A helical surface that mixes greasy side chains with lysines and arginines poses a chemical problem: a binder has to cover the hydrocarbon while leaving each charge with water or a partner. Here that surface belongs to a DUF4296 domain-containing protein from Cytophagales, and the binder is a nanobody. All structures and binding outcomes below come from computation, not measurement.

Target sequence: MRLIHPVNGRLERAMTMRTFLIIGLILFGCASKEAVPAGILTSEEMVEMYSEMYLAEEKVNRMGLPRDSAVKVFKIIERKVFEKTKVSDTVFRQSIHYYMDRPLEMEQIYTAVVDSLNLREQRTTVKSVKE

Starting nanobody: EVQLLESGGGLVQPGGSLRLSCAASGRTLSDFMMAWFRQAPGKERELVSEIIDDEFTNYADSVKGRFTISRDNSKNTLYLQMNSLKPEDTAVYYCNALSLLDVLEDGYWGQGTLVTVSS

The predicted pose of the binder on its target:
């Protein structure tokens, strides 16, 4: 779960922090985020990458593999995600560092990732019941 | 959508060999982690072997050295070569495909092929 938790452990303790951040987001919500430096992913691209990597990690975790095998399989799937999205590992890691220093933008990305994953979970739950 | 069709099961004496095939249609095997599972009477379904491309294979301890998983992408077919068969290998063998990248897609299962190892 290392890819979906860049601020690891904050989700469970963030209820009070999220309240303050939501208020702060309202005050700063007019700031433009359309232009990012060359070699940095946009917010929308970050949401896609985090969502894909979280689901890839979740799939590997569900496989029940020994840790050494799980690491190998995740690296194979990670490479396929980079190929599918046409995003390099280097650009993705640089983008993580860029947004880690920008908590308001990172919170917006994280919120959108959670929303995207919740929608996908609803579709998966409906499919499982139909089996 | 993917359809999986197993074949190659049958009755064989202990020490014998069988080769199971799983023909896939609809999509290429390279999109999936492919696996063989088996279910003996009165037991839970268990993993036998799994494969991703030429990069990863895994075997249950009970079959290591006796079974070999492989694939042929030109025929879109997964294989399980089973040697030195034992009565405890008696089970229905299932082919399974788990999408590597499509997170909304659950795994696909074949209908199974029966393997009976008995004198």

Residues are numbered sequentially along each chain, not by an antibody scheme. Every swap is in the nanobody, and each trial is built on and compared with the working design, the best one so far.

Q: What does M33Y/S99A, in CDR1 and CDR3, do to the starting design?

A: Predicted binding is reduced, and neither swap is kept. Originally M33 rests against target M63, and S99 makes a backbone hydrogen bond to target K59. The variant cannot be placed reliably. A rigid ring may fit less well than flexible methionine, but the two swaps are not separated.

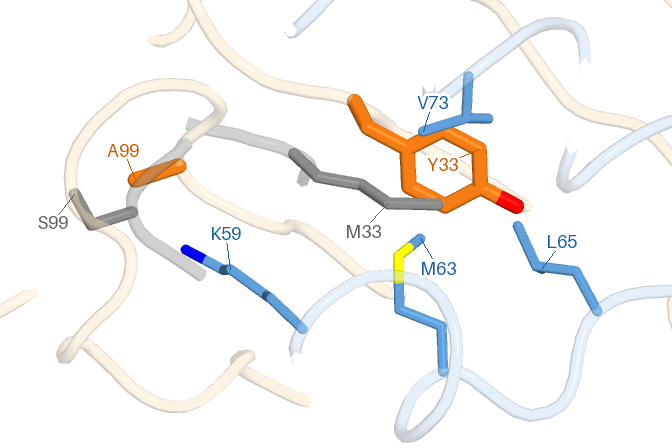
M33Y/S99A, with old side chains in gray, new ones in orange, and target K59, M63, L65 and V73 in blue. Dashes in these pictures mark polar contacts in a single prediction; the text follows the consensus of the predictions, so the two can differ.

Q: How does D53Q/L101S, in CDR2 and CDR3, fare?

A: It is inferior by the score and is dropped. D53 forms a salt bridge with target K80, while L101 lies along target K80 and K84. No dependable pose emerges, perhaps because a lysine offers both a charged tip and a hydrocarbon stem, and these swaps remove a partner for each.

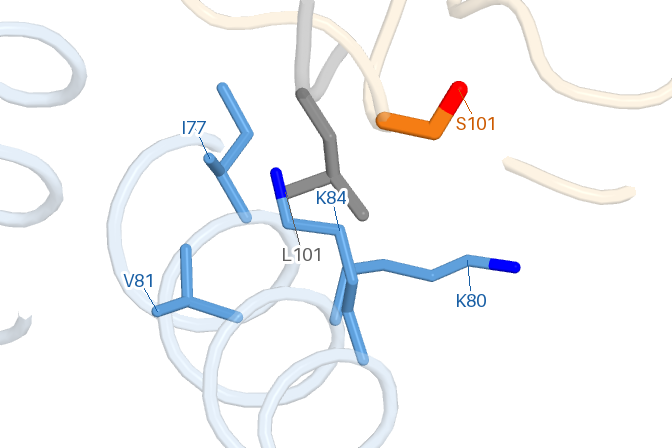
L101S beside target I77, K80, V81 and K84.

Q: What follows from L98I/L104Y, both in CDR3?

A: Predicted binding is improved, and this becomes the working design. I98 gives up the contact that L98 has with target M63. Where L104 only grazes target T124, Y104 lies against target L55, R120, E121 and T124. A broad ring with a polar tip plausibly suits this mixed patch, although the gain belongs to the pair.

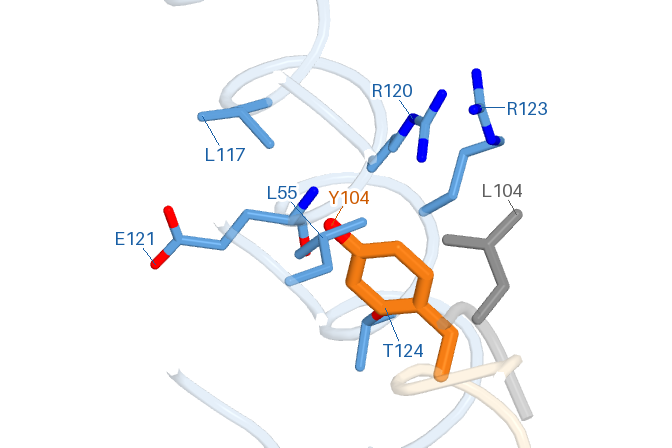
L104Y among target L55, L117, R120, E121, R123 and T124.

Q: What is the effect of E55W/Y104T, in CDR2 and CDR3?

A: The pair is predicted to diminish binding greatly and is discarded. E55 touches target I76 and forms a salt bridge with target R79. Tryptophan cannot supply that charge, and threonine lacks the reach of Y104 toward target L55 and R120. Either loss could matter, as the model finds no trustworthy arrangement.

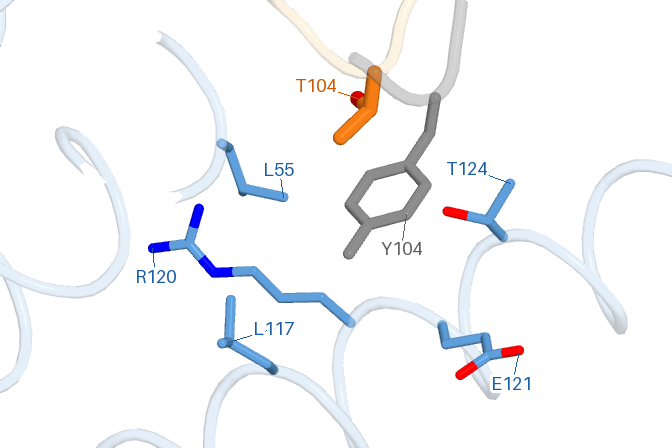
Y104T with target L55, L117, R120, E121 and T124.

Q: How does D53Y/E55W, within CDR2, compare?

A: It is far inferior by the score, so the working design stands. Bulky aromatics replace the acids that pair with target K80 and R79, and the binding geometry becomes uncertain. This basic stretch probably prefers negative charge to extra hydrophobic surface.

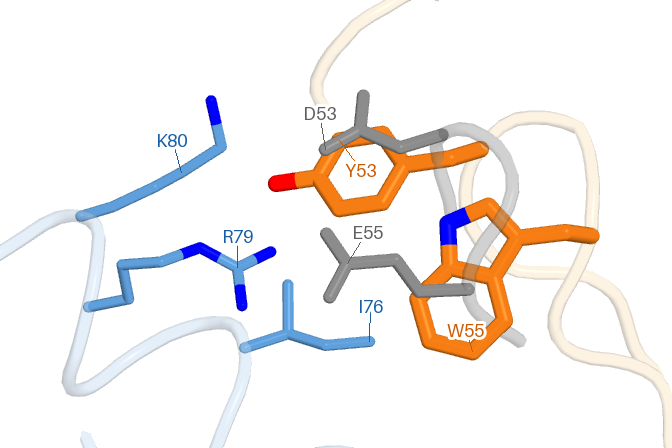
D53Y/E55W near target I76, R79 and K80.

Q: What happens with I98P/Y104A in CDR3?

A: The change is computed to be unfavorable and is not kept. Neither residue at 98 holds a steady contact, while A104 merely brushes target T124. Elsewhere D53 gains a salt bridge to target R79 and F56 meets target L65. These apparently fail to offset the missing ring or proline's constraint on the loop.

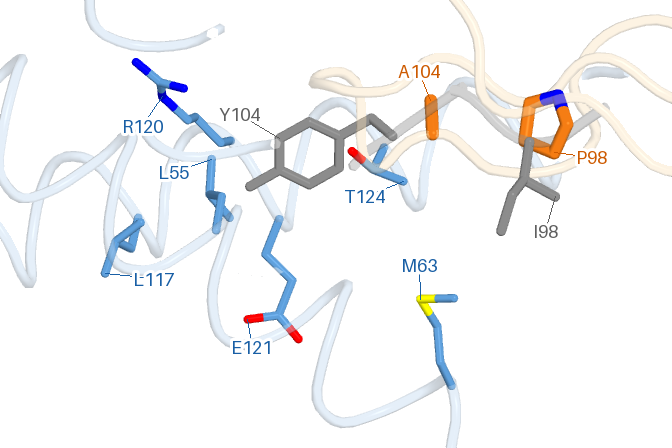
I98P/Y104A with target L55, M63, R120, E121 and T124.

Q: What comes of F56W/D102N, in CDR2 and CDR3?

A: Predicted binding is essentially unchanged, and the working design stays. The larger ring at 56 keeps target V73 and trades target S69 for M63 and L65. N102 loses a faint contact with target K59, while D53 gains a salt bridge to target R79. Position 56 seems able to accommodate another aromatic.

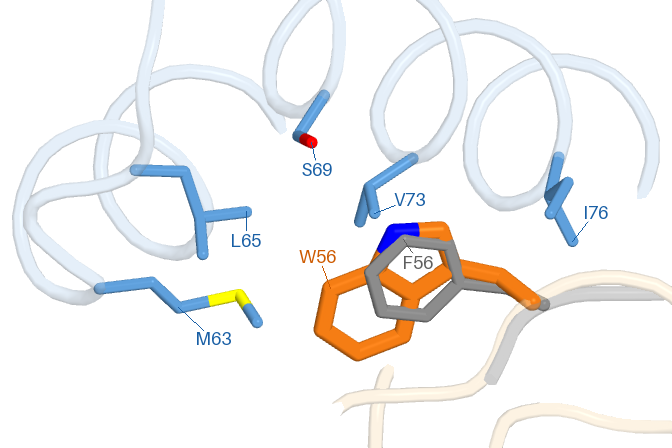
F56W among target M63, L65, S69, V73 and I76.

Q: Where does E50M/D106E, in CDR2 and CDR3, leave the design?

A: Predicted binding is reduced, so both swaps are dropped. M50 settles against target L65, which E50 hardly reaches, and E106 skims target S128, where D106 has no lasting contact. These added contacts do not explain the decline.

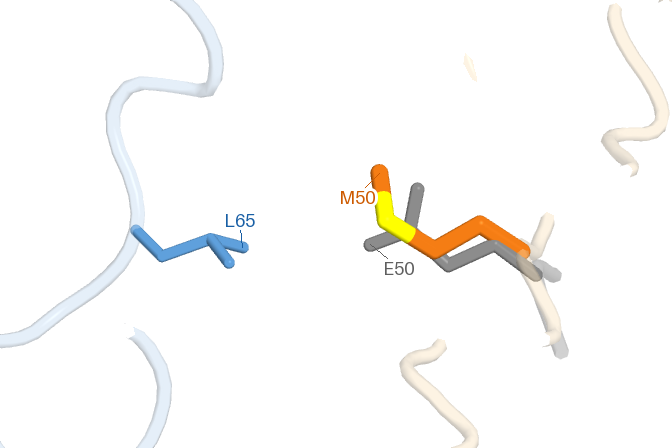
E50M next to target L65.

Q: What does L100Q/D106E do in CDR3?

A: It is computed to be strongly unfavorable and is set aside. L100 lies against target I77 and K80, whereas D106 has no regular partner. The variant has no reliable placement. A polar amide facing isoleucine is a plausible cause, but D106E also appears in the previous losing pair and may contribute.

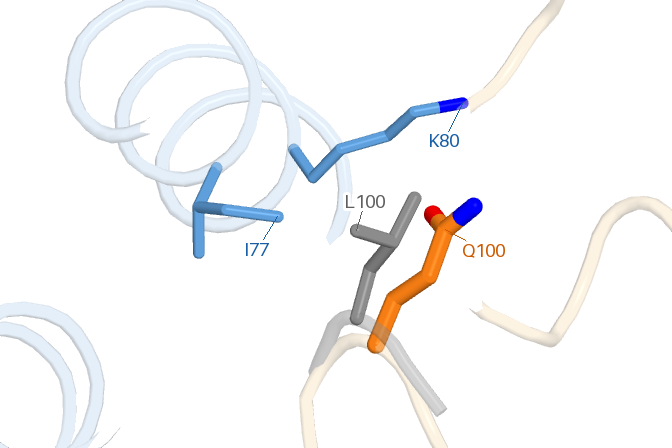
L100Q beside target I77 and K80.

Q: How does Y104D/D106N, also in CDR3, turn out?

A: It is about level by the score and is not adopted. D104 replaces tyrosine's broad packing with a hydrogen bond to target T124, and position 106 still has no steady contact. The ring is therefore dispensable in this pairing, possibly because the polar bond compensates.

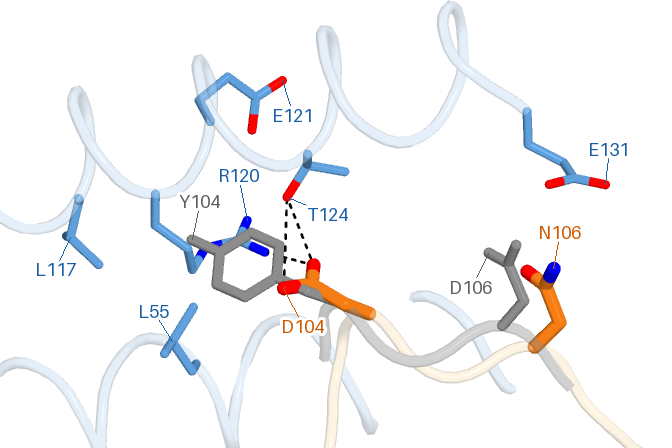
Y104D/D106N with target L55, R120, E121, T124 and E131.

Q: What is the result of F56L/Y104L, in CDR2 and CDR3?

A: Predicted binding is sharply reduced, and both aromatics stay. F56 covers target S69 and V73, and Y104 covers the patch around target T124. With leucines, the complex cannot be modelled with confidence. Since the starting design accommodates L104, suspicion falls more on losing the flat ring at 56.

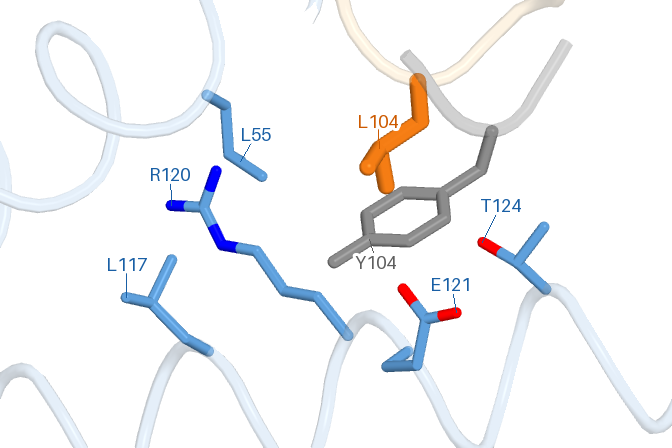
Y104L with target L55, L117, R120, E121 and T124.

Q: How does the design respond to S99A/E105D in CDR3?

A: The pair is predicted to boost binding and is carried forward. A99 retains the backbone hydrogen bond to target K59, which needs no serine hydroxyl. D105 lightly touches that lysine, whereas E105 has no stable contact. I52 gains target I76 and Y104 gains target R62, while V103 loses target L55. The loop may be settling differently, though neither swap can be credited alone.

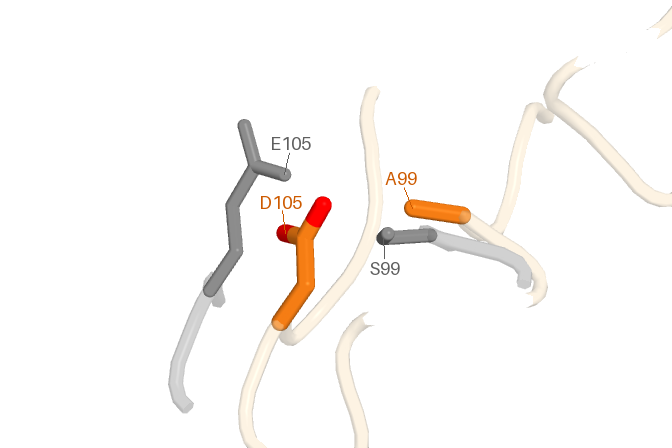
S99A/E105D, with no target residue near enough to be drawn.

Q: What about D53T/V103T, in CDR2 and CDR3?

A: This variant is far inferior by the score and is rejected. D53T removes the charge that pairs with target K80. V103T keeps valine's shape but puts a hydroxyl where it nestles against target E58, K59 and R62. No convincing pose results, and either lost pairing or buried polarity could be responsible.

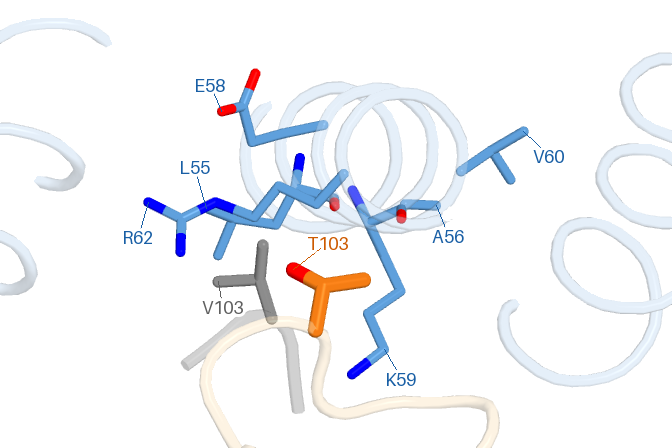
V103T laid onto the earlier design's pose, with target L55, E58, K59 and R62.

Q: What does F56L/A99D, in CDR2 and CDR3, bring?

A: It is predicted to diminish binding substantially, so the working design holds. F56 spans target S69, K72 and V73, but L56 meets target I76 instead. D99 keeps the backbone bond to target K59. New salt bridges join D31 to target K80 and D53 to target R79, and D53 also reaches target I76. Meanwhile I52, E55 and L101 lose their packing against target V73, I76 and K84, respectively. Extra charge pairs seem a poor substitute for that fit.

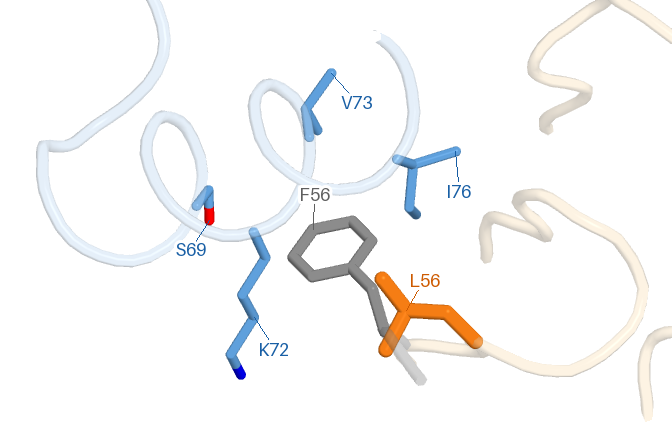
F56L among target S69, K72, V73 and I76.

Q: How does I52K/D102L, in the same two loops, perform?

A: It is computed to be highly unfavorable and is not retained. I52 sits on target V73 and I76, a nonpolar spot likely to resist a charge. D102 makes a backbone hydrogen bond to target K59, and leucine removes an acid near that lysine. Both explanations are tentative because the variant's pose is unresolved.

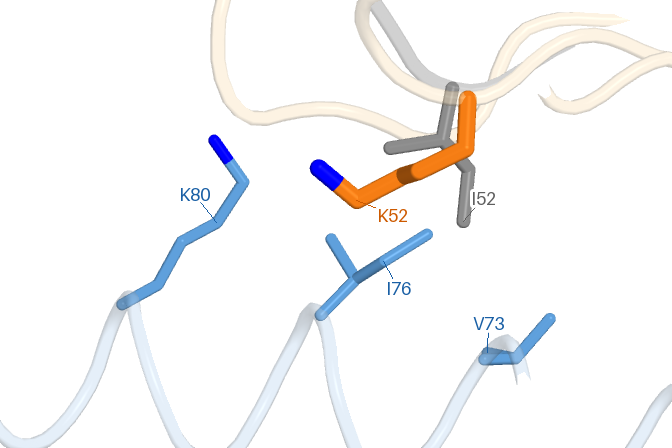
I52K laid onto the earlier design's pose, with target V73, I76 and K80.

Q: What is the outcome of T57I/D102E, in CDR2 and CDR3?

A: It is superior by the score and becomes the working design. Position 57 has no persistent contact before or after. E102 preserves both the charge and the backbone bond to target K59, and V103 regains target L55. A subtle loop adjustment is possible, but the contacts do not show which swap helps.

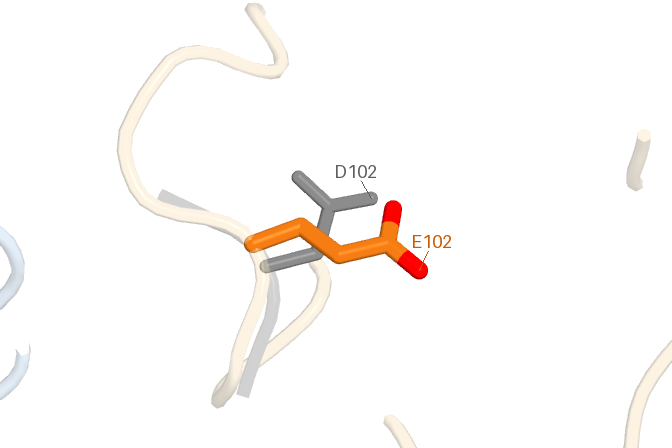
D102E, with no target residue close enough to be drawn.

The best design overall carries T57I/L98I/S99A/D102E/L104Y/E105D. Its predicted binding is greatly improved over the start, and its interface is modelled with moderate confidence.

Final nanobody: EVQLLESGGGLVQPGGSLRLSCAASGRTLSDFMMAWFRQAPGKERELVSEIIDDEFINYADSVKGRFTISRDNSKNTLYLQMNSLKPEDTAVYYCNAIALLEVYDDGYWGQGTLVTVSS

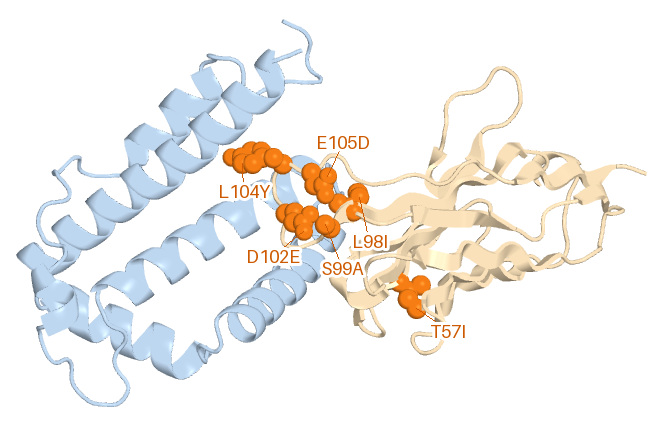
The whole final complex, with the target in pale blue, the binder in pale orange and side chains that differ from the start as orange spheres.

Against this target, the predictions favor an interface carried by CDR2 and CDR3, though paired swaps make each preference an inference. In CDR2 they favor a hydrophobe at 52 and an aromatic at 56 around target V73, with acids at 53 and 55 facing target K80 and R79. In CDR3 they favor nonpolar side chains at 100 and 101 along target I77, K80 and K84, and valine at 103 beside target L55, E58 and K59. A small neutral residue at 99 and an acid at 102 accompany the backbone bonds to target K59. Tyrosine suits 104 near target T124, with aspartate comparable alongside D106N, and CDR1 keeps methionine at 33 against target M63 and L65.

The predictions argue against removing the acids at 53 and 55, shrinking the ring at 56 to leucine, or putting polar groups at the hydrophobic positions. They favor close packing with charge partners beside it over salt bridges gained at the packing's expense.